Biochemist: The target is a heavy-metal-associated domain-containing protein from Aeromonadales: MKVRCDISGLDCPHCAAKLEGLLQKEFAGANLNFAMGSLVLDVNGDGDEEEIVAAAQKIADGFEDGISIELRD

The starting nanobody is: EVQLVESGGGLVQAGGSLRLSCAASGFTVSYTDMGWYRQAPGKQRVVVASIDPFGTINYPDSVKGRFTISRDNAKNTVYLQMNSLKPEDTAVYYCAKRSGLTGLPDHWGQGTQVTVSS

Computed backbone of the complex, before any changes:
Amino acid sequence: MKVRCDISGLDCPHCAAKLEGLLQKEFAGANLNFAMGSLVLDVNGDGDEEEIVAAAQKIADGFEDGISIELRD
Amino acid sequence: EVQLVESGGGLVQAGGSLRLSCAASGFTVSYTDMGWYRQAPGKQRVVVASIDPFGTINYPDSVKGRFTISRDNAKNTVYLQMNSLKPEDTAVYYCAKRSGLTGLPDHWGQGTQVTVSS
Repeated sequence: MKVRCDISGLDCPHCAAKLEGLLQKEFAGANLNFAMGSLVLDVNGDGDEEEIVAAAQKIADGFEDGISIELRD
Repeated sequence: EVQLVESGGGLVQAGGSLRLSCAASGFTVSYTDMGWYRQAPGKQRVVVASIDPFGTINYPDSVKGRFTISRDNAKNTVYLQMNSLKPEDTAVYYCAKRSGLTGLPDHWGQGTQVTVSS
């Protein structure tokens, strides 16, 4: 299952890479495109997309204040 | 809201041990760069341990081998185990949430006093 998100509040590619690495620990996959402000999460099986985005937001909140992740679809 | 509450300080004889706790709310410690700091009277607040979300741990030479940082993710709590305590370890100890961007502390607890007598 792929969950497509918009992500904002990151200041630099290094910061985006750190957050992407953290998300990759917690999900089956994560692809964060800093230039486009996009995040694609891979999750095993089926799940509630809103709960998956909330889990990603929780990770981002621990990393840095002011990061917002929103479901695209 | 971000809150950090330290506990476990007290009076201990030199050579003794203490374990400090930092109960966190408003964020998840396992996703956060966390640090323990101390401030002796008239001195600057300095780092004595840090742990990041990837499990990278750092200590200054002054406490390396004596202090151990750890966390319990189920309790959202960070610990500092302090062994072989010395009078020069006497200080107020603070827990801090650190920015993932800068590594600098941006949220502090109120602190817990540790006093080591000779």

Structural biologist: All the structures and binding outcomes we discuss are computed predictions, not measurements.

Biochemist: Numbering each chain sequentially, what does Y to K at nanobody position 31 do?

Structural biologist: It ranks far worse than the start, our reference. Y31, in CDR1, rests against the target's helical residues E26, K58 and I59. With lysine, the nanobody cannot be placed reliably, perhaps because a flexible, charged chain cannot replace the broad ring.

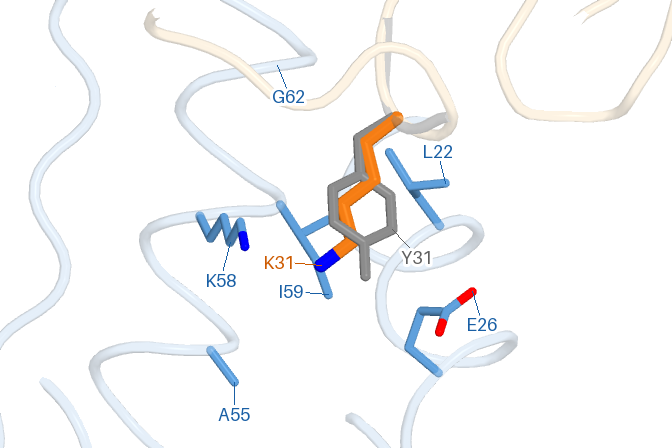
Y to K at position 31, overlaid on the earlier pose, with the old side chain gray, the new orange, and target residues including E26, K58 and I59 blue. Dashes in these pictures mark polar contacts in a single prediction; a bond that most other predictions lack is treated as absent in the text.

Biochemist: What about T to H at position 32?

Structural biologist: That is predicted to be very damaging. T32 touches the target's G62 and hydrogen-bonds to its backbone. Histidine may be too bulky for so close an approach, though it yields no dependable structure to inspect.

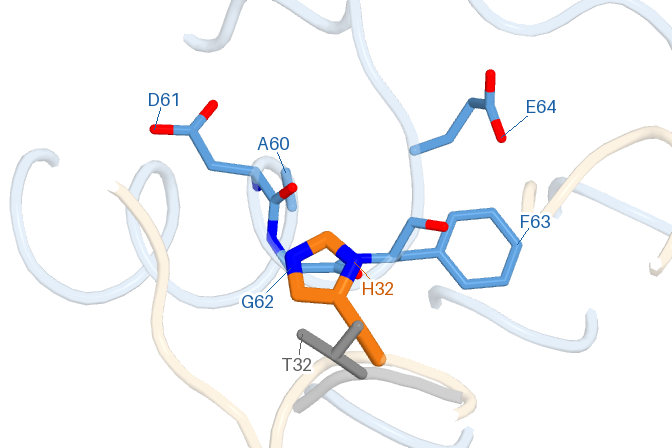
T to H at position 32, overlaid on the earlier pose, near target D61, G62 and F63.

Biochemist: And G to N at position 100, in CDR3?

Structural biologist: The calculation strongly disfavors it. G100 makes a backbone-to-backbone hydrogen bond with the target's F63, whereas the variant's placement is uncertain. Glycine's small size or backbone freedom may be what lets the loop fit.

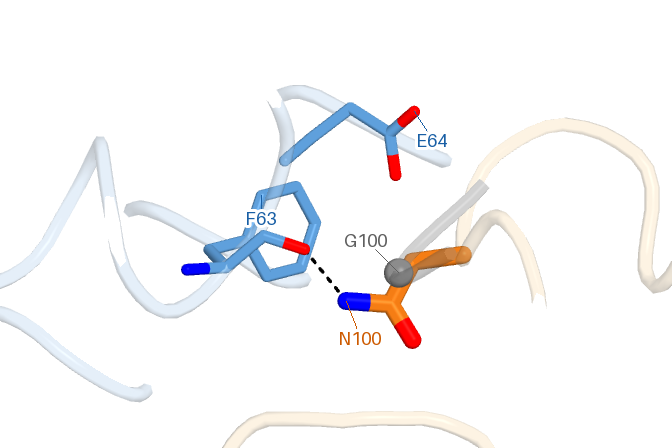
G to N at position 100, beside target F63 and E64.

Biochemist: Suppose we combine T to V at position 32 with L to S at position 101.

Structural biologist: The pair ranks much lower. Valine lacks the hydroxyl that threonine can offer the target's G62 backbone, and serine removes the leucine bulk lying against target C15, F63 and E64. No convincing complex emerges, and I cannot separate the two effects.

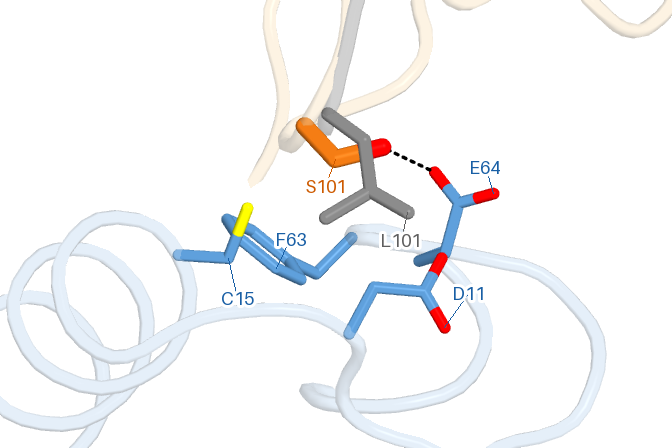
L to S at position 101, with target C15, F63 and E64.

Biochemist: How about T to D at position 28 with L to N at position 101?

Structural biologist: This design ranks higher and becomes the reference. Position 28 only grazes target K58 and G62, before and after. N101 stays against target C15 and E64, gives up F63, and hydrogen-bonds to the backbones of G9 and D11, while its own backbone bonds to E64. The nanobody's Y31 loses contact with target K58. The added polar bonds could explain the gain, but neither swap is isolated.

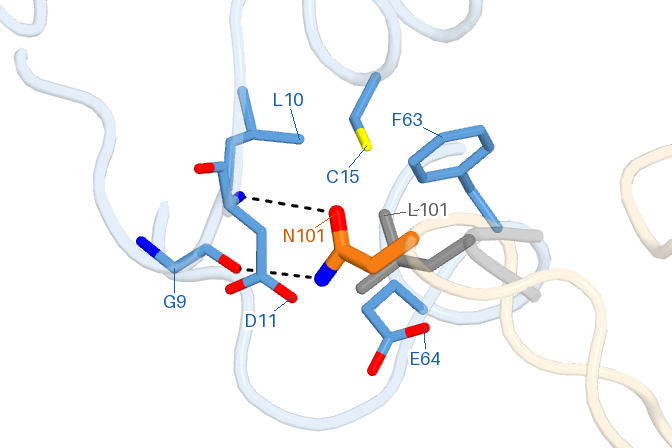
L to N at position 101, with target G9, D11, C15 and E64.

Biochemist: From there, what does Y to R at position 31 do?

Structural biologist: It is predicted to be very harmful. Tyrosine still lies against target E26 and I59 in the reference. Arginine could in principle pair with that glutamate, yet no reliable arrangement appears, suggesting that charge is no substitute for the ring's fit.

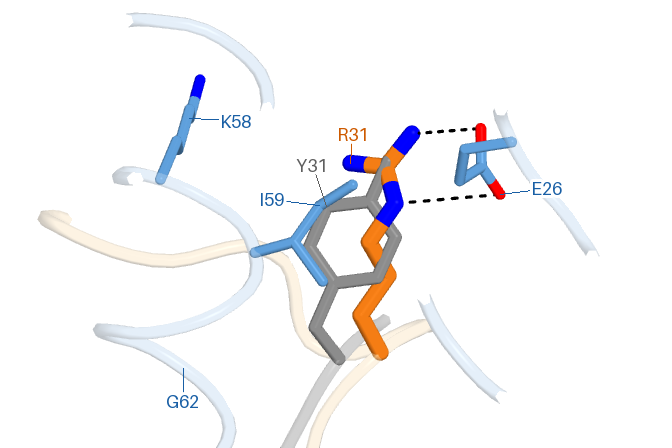
Y to R at position 31, near target E26, K58 and I59.

Biochemist: And Y to F at position 31, together with N to L at position 101?

Structural biologist: Together they rank far worse, with no trustworthy placement. Phenylalanine keeps the ring that meets target E26 and I59 but drops the hydroxyl, while leucine cannot make asparagine's side-chain bonds to target G9 and D11. Either loss could matter.

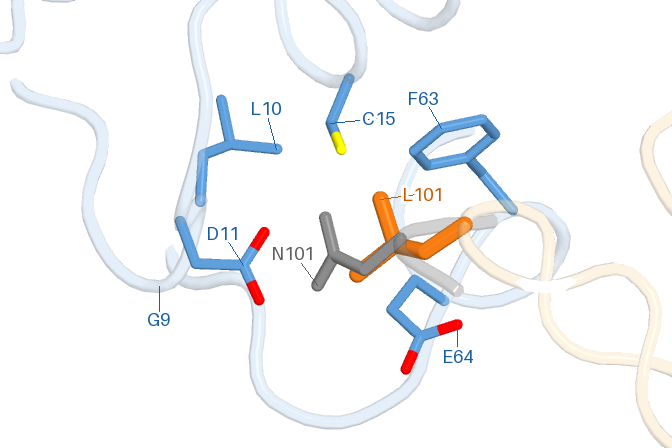
N to L at position 101, with target G9, D11 and C15.

Biochemist: What happens with S to K at position 99?

Structural biologist: It is heavily disfavored. S99 hydrogen-bonds to the target's E64, and although lysine has the complementary charge, the complex becomes uncertain. My inference is that this spot suits a short hydrogen-bonding group.

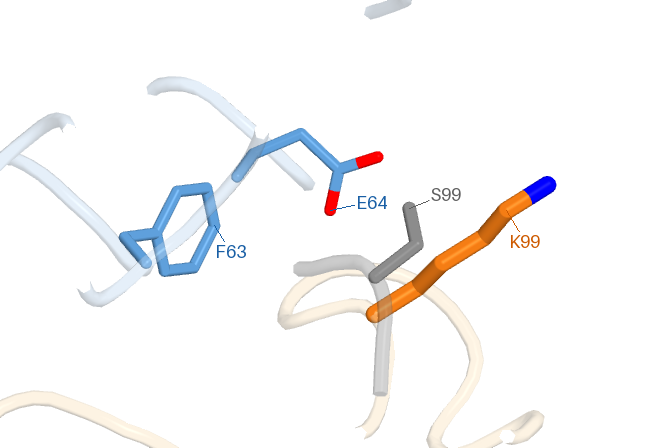
S to K at position 99, beside target F63 and E64.

Biochemist: How does N to Y at position 101 fare?

Structural biologist: It ranks lower. Tyrosine keeps a bond to the target's G9 backbone and lies against C15, F63 and E64, but the bonds to D11 and E64 disappear. The larger ring apparently does not make up for them.

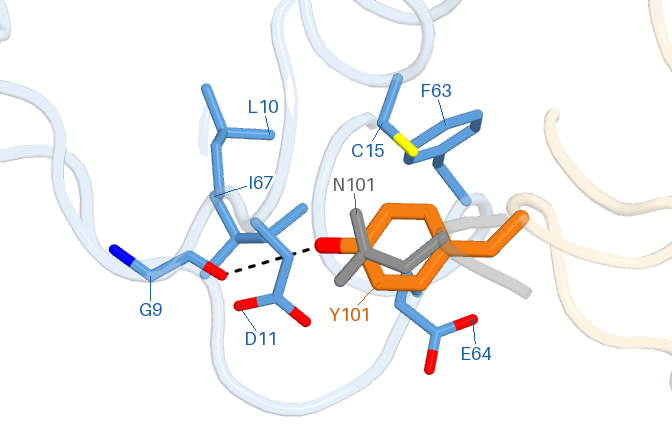
N to Y at position 101, among target G9, D11, C15, F63 and E64.

Biochemist: And N to S at position 101?

Structural biologist: That swap is predicted to be helpful, so it joins D28 in the reference. Serine gives up the backbone bonds to target G9 and D11, stays against C15 and hydrogen-bonds to E64. The nanobody's G100 backbone also gains a bond to target K18. A smaller polar residue may let the loop settle better.

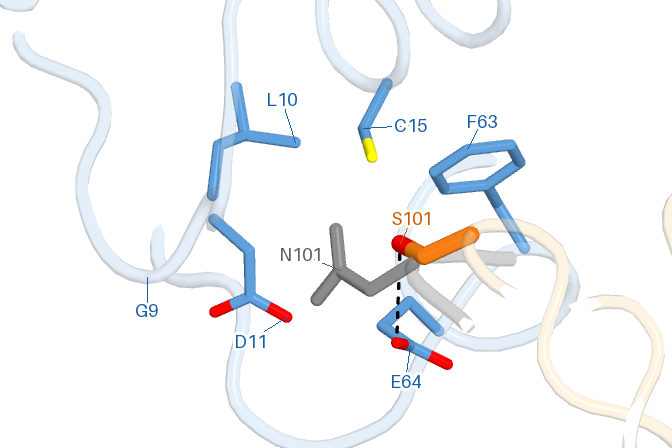
N to S at position 101, with target G9, D11, C15 and E64.

Biochemist: What about S to D at position 99?

Structural biologist: The design ranks much worse. Aspartate still touches the target's E64, but the hydrogen bond gives way to neighboring negative charges. Repulsion is a likely cause, even though the nanobody's D106 no longer sits close to that glutamate.

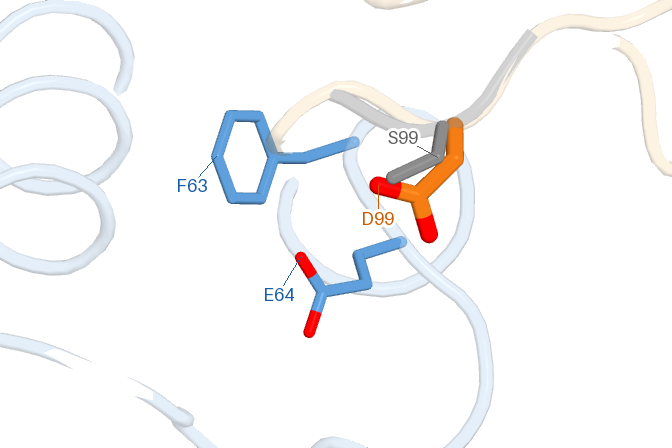
S to D at position 99, beside target F63 and E64.

Biochemist: In CDR2, suppose we make P to Q at position 53 and F to Q at position 54.

Structural biologist: That is predicted to be highly damaging. P53 rests on the target's L22, and F54 covers G21, L22 and K25 along a helix. Q53 keeps its contact, but Q54 only brushes the target. Losing the aromatic cover is a plausible cause, though losing proline's rigidity may also count.

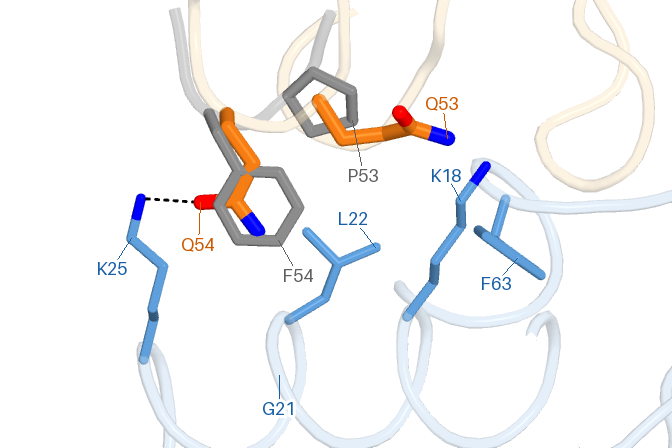
P to Q at position 53 and F to Q at position 54, with target G21, L22 and K25.

Biochemist: What does Y to M at position 31 give?

Structural biologist: A far lower ranking, and no dependable structure. Methionine is hydrophobic, so greasiness alone seems unable to reproduce tyrosine's fit against target E26 and I59.

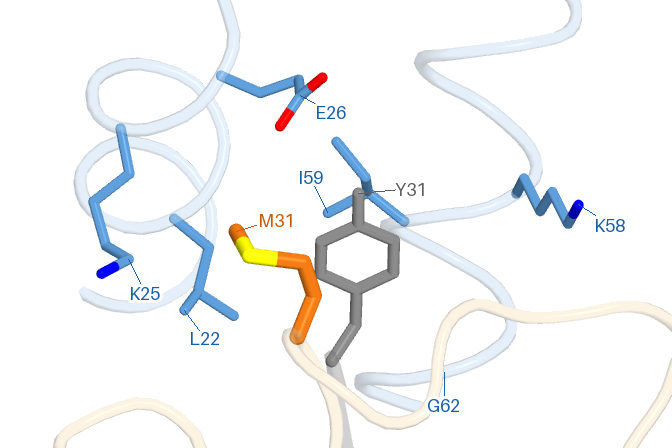
Y to M at position 31, near target L22, E26 and I59.

Biochemist: And G to Q at position 100 with S to T at position 101?

Structural biologist: The calculation strongly disfavors the pair and cannot settle on a complex. Both swaps add bulk where the reference hydrogen-bonds to target F63 and E64. Crowding would fit the earlier result at position 100, but threonine's share is unknown.

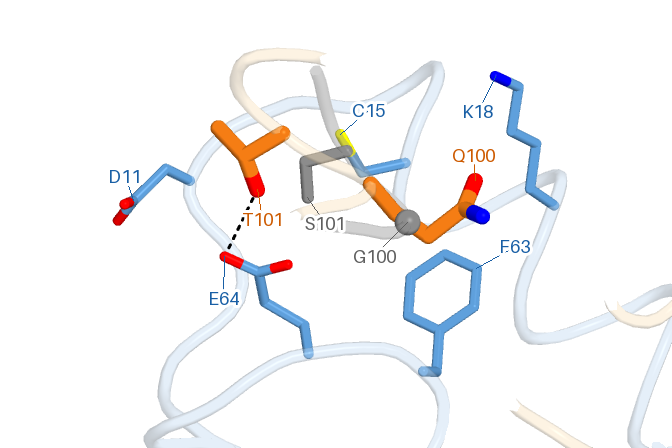
G to Q at position 100 and S to T at position 101, with target C15, K18, F63 and E64.

Biochemist: How about D to K at position 106, in CDR3?

Structural biologist: It is predicted to be advantageous and is carried into the reference. D106 sits near the target's acidic loop residues E64 and D65. Lysine only skims D65, so relief of repulsion seems likelier than a strong new pairing. The nanobody's K97 also gains a hydrogen bond to the target's D61 backbone.

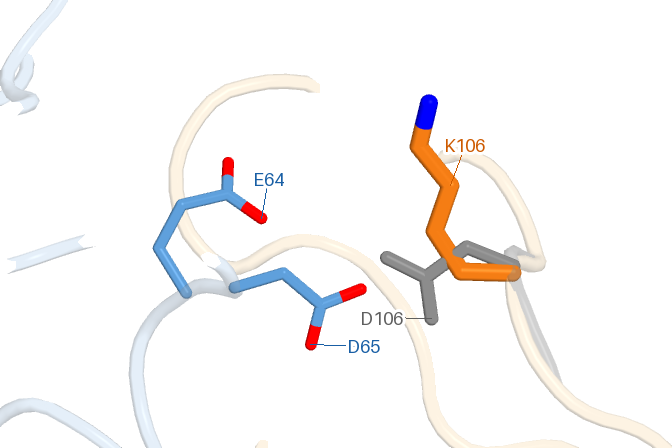
D to K at position 106, near target E64 and D65.

Biochemist: What follows from G to L at position 100?

Structural biologist: It ranks far lower. Leucine leans on the target's F63, but the backbone hydrogen bond is gone, and the nanobody's F54 loses touch with target G21. The added side chain may shift the whole binder.

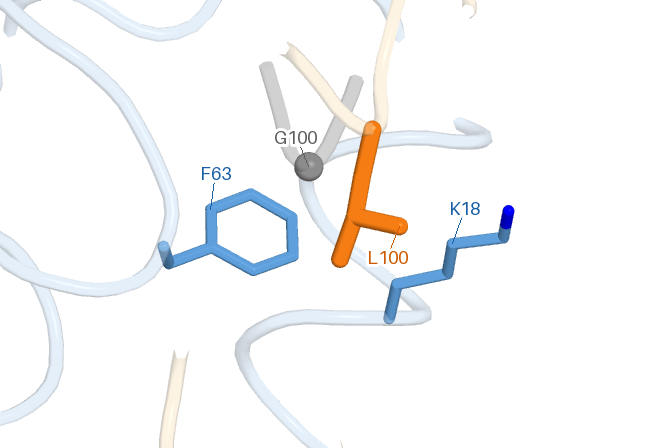
G to L at position 100, with target K18 and F63.

Biochemist: And S to L at position 99 with G to S at position 100?

Structural biologist: The combination is predicted to be very harmful. L99 touches target E64 without serine's hydrogen bond, and the nanobody's K97 loses its bond to target D61. S100 keeps the backbone link to target F63 and adds bonds to F63 and K18, so extra contacts do not guarantee a better rank. Neither swap can be blamed alone.

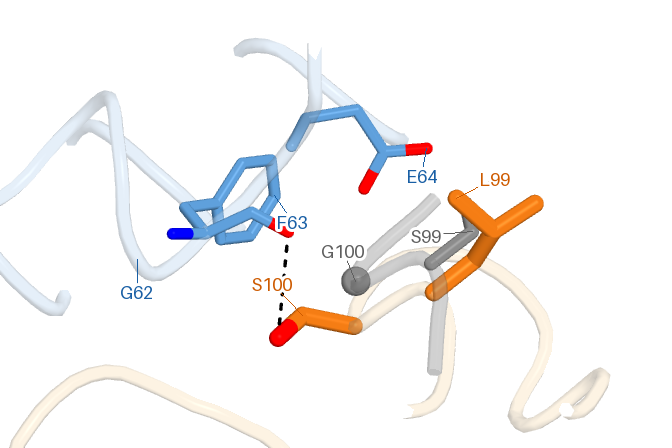
S to L at position 99 and G to S at position 100, beside target G62, F63 and E64.

Biochemist: What about S to I at position 101?

Structural biologist: It ranks worse. Isoleucine nestles against target C15, F63 and E64, and its backbone bonds to K18, but serine's hydrogen bond to E64 is lost. As with tyrosine, a bigger side chain seems less suitable than a small polar one.

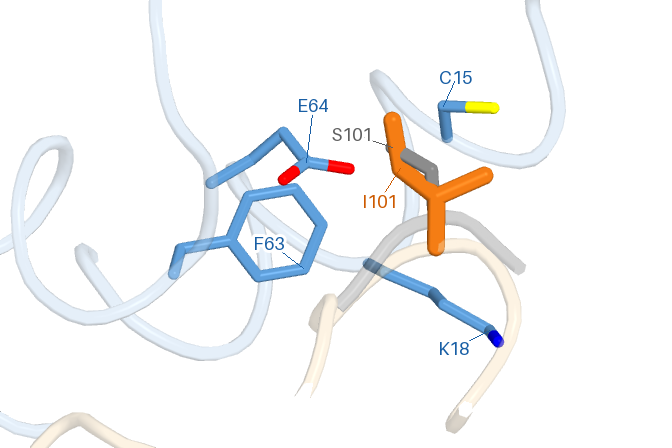
S to I at position 101, among target C15, K18, F63 and E64.

Biochemist: And G to K at position 100?

Structural biologist: It is sharply disfavored, leaving no credible placement. As with asparagine and leucine, a side chain here probably obstructs the close backbone approach to the target's F63.

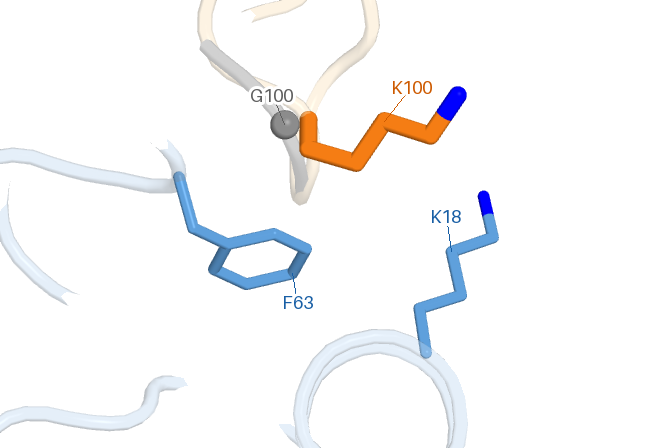
G to K at position 100, with target K18 and F63.

Biochemist: Which design ranks best overall?

Structural biologist: The one carrying T to D at position 28, L to S at position 101 and D to K at position 106. It ranks far better than the start, with moderate confidence in its predicted interface. Its sequence is: EVQLVESGGGLVQAGGSLRLSCAASGFDVSYTDMGWYRQAPGKQRVVVASIDPFGTINYPDSVKGRFTISRDNAKNTVYLQMNSLKPEDTAVYYCAKRSGSTGLPKHWGQGTQVTVSS

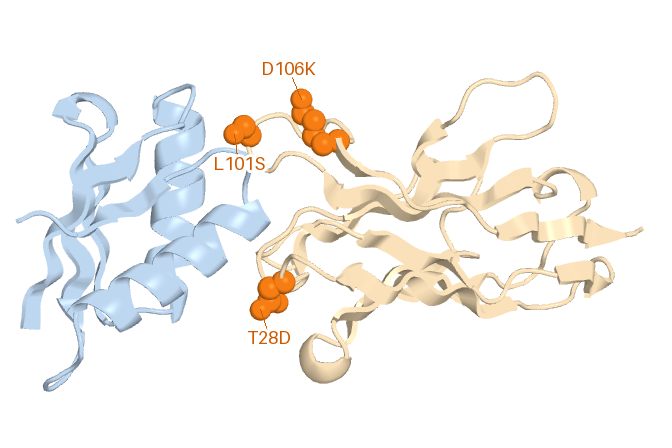
The final complex, with the target pale blue, the nanobody pale orange and side chains that differ from the start as orange spheres.

Biochemist: So what does this target want from a binder?

Structural biologist: Against its helices, the predictions favor rings: the binder's Y31 on target E26 and I59, and its P53 and F54 around target L22. The binder's D28 ends up against target K58, though its own contribution is untested.

Along the target's stretch from D61 to D65, they favor close polar contacts. The binder's T32 and G100 bond to the backbone there, its S99 and S101 bond to target E64, and its K97 and H107, never varied, meet target D65 through a salt bridge and a hydrogen bond respectively.

The calculation disfavors flexible chains in place of the binder's Y31, bulk at positions 32 and 99 to 101, and every replacement tried for G100. It also argues against acidic residues at positions 99 and 106, facing the target's acidic loop. Positive charge is favored at the fringe, at 106, but not at 99, where the predictions prefer a small, neutral hydrogen-bonding side chain.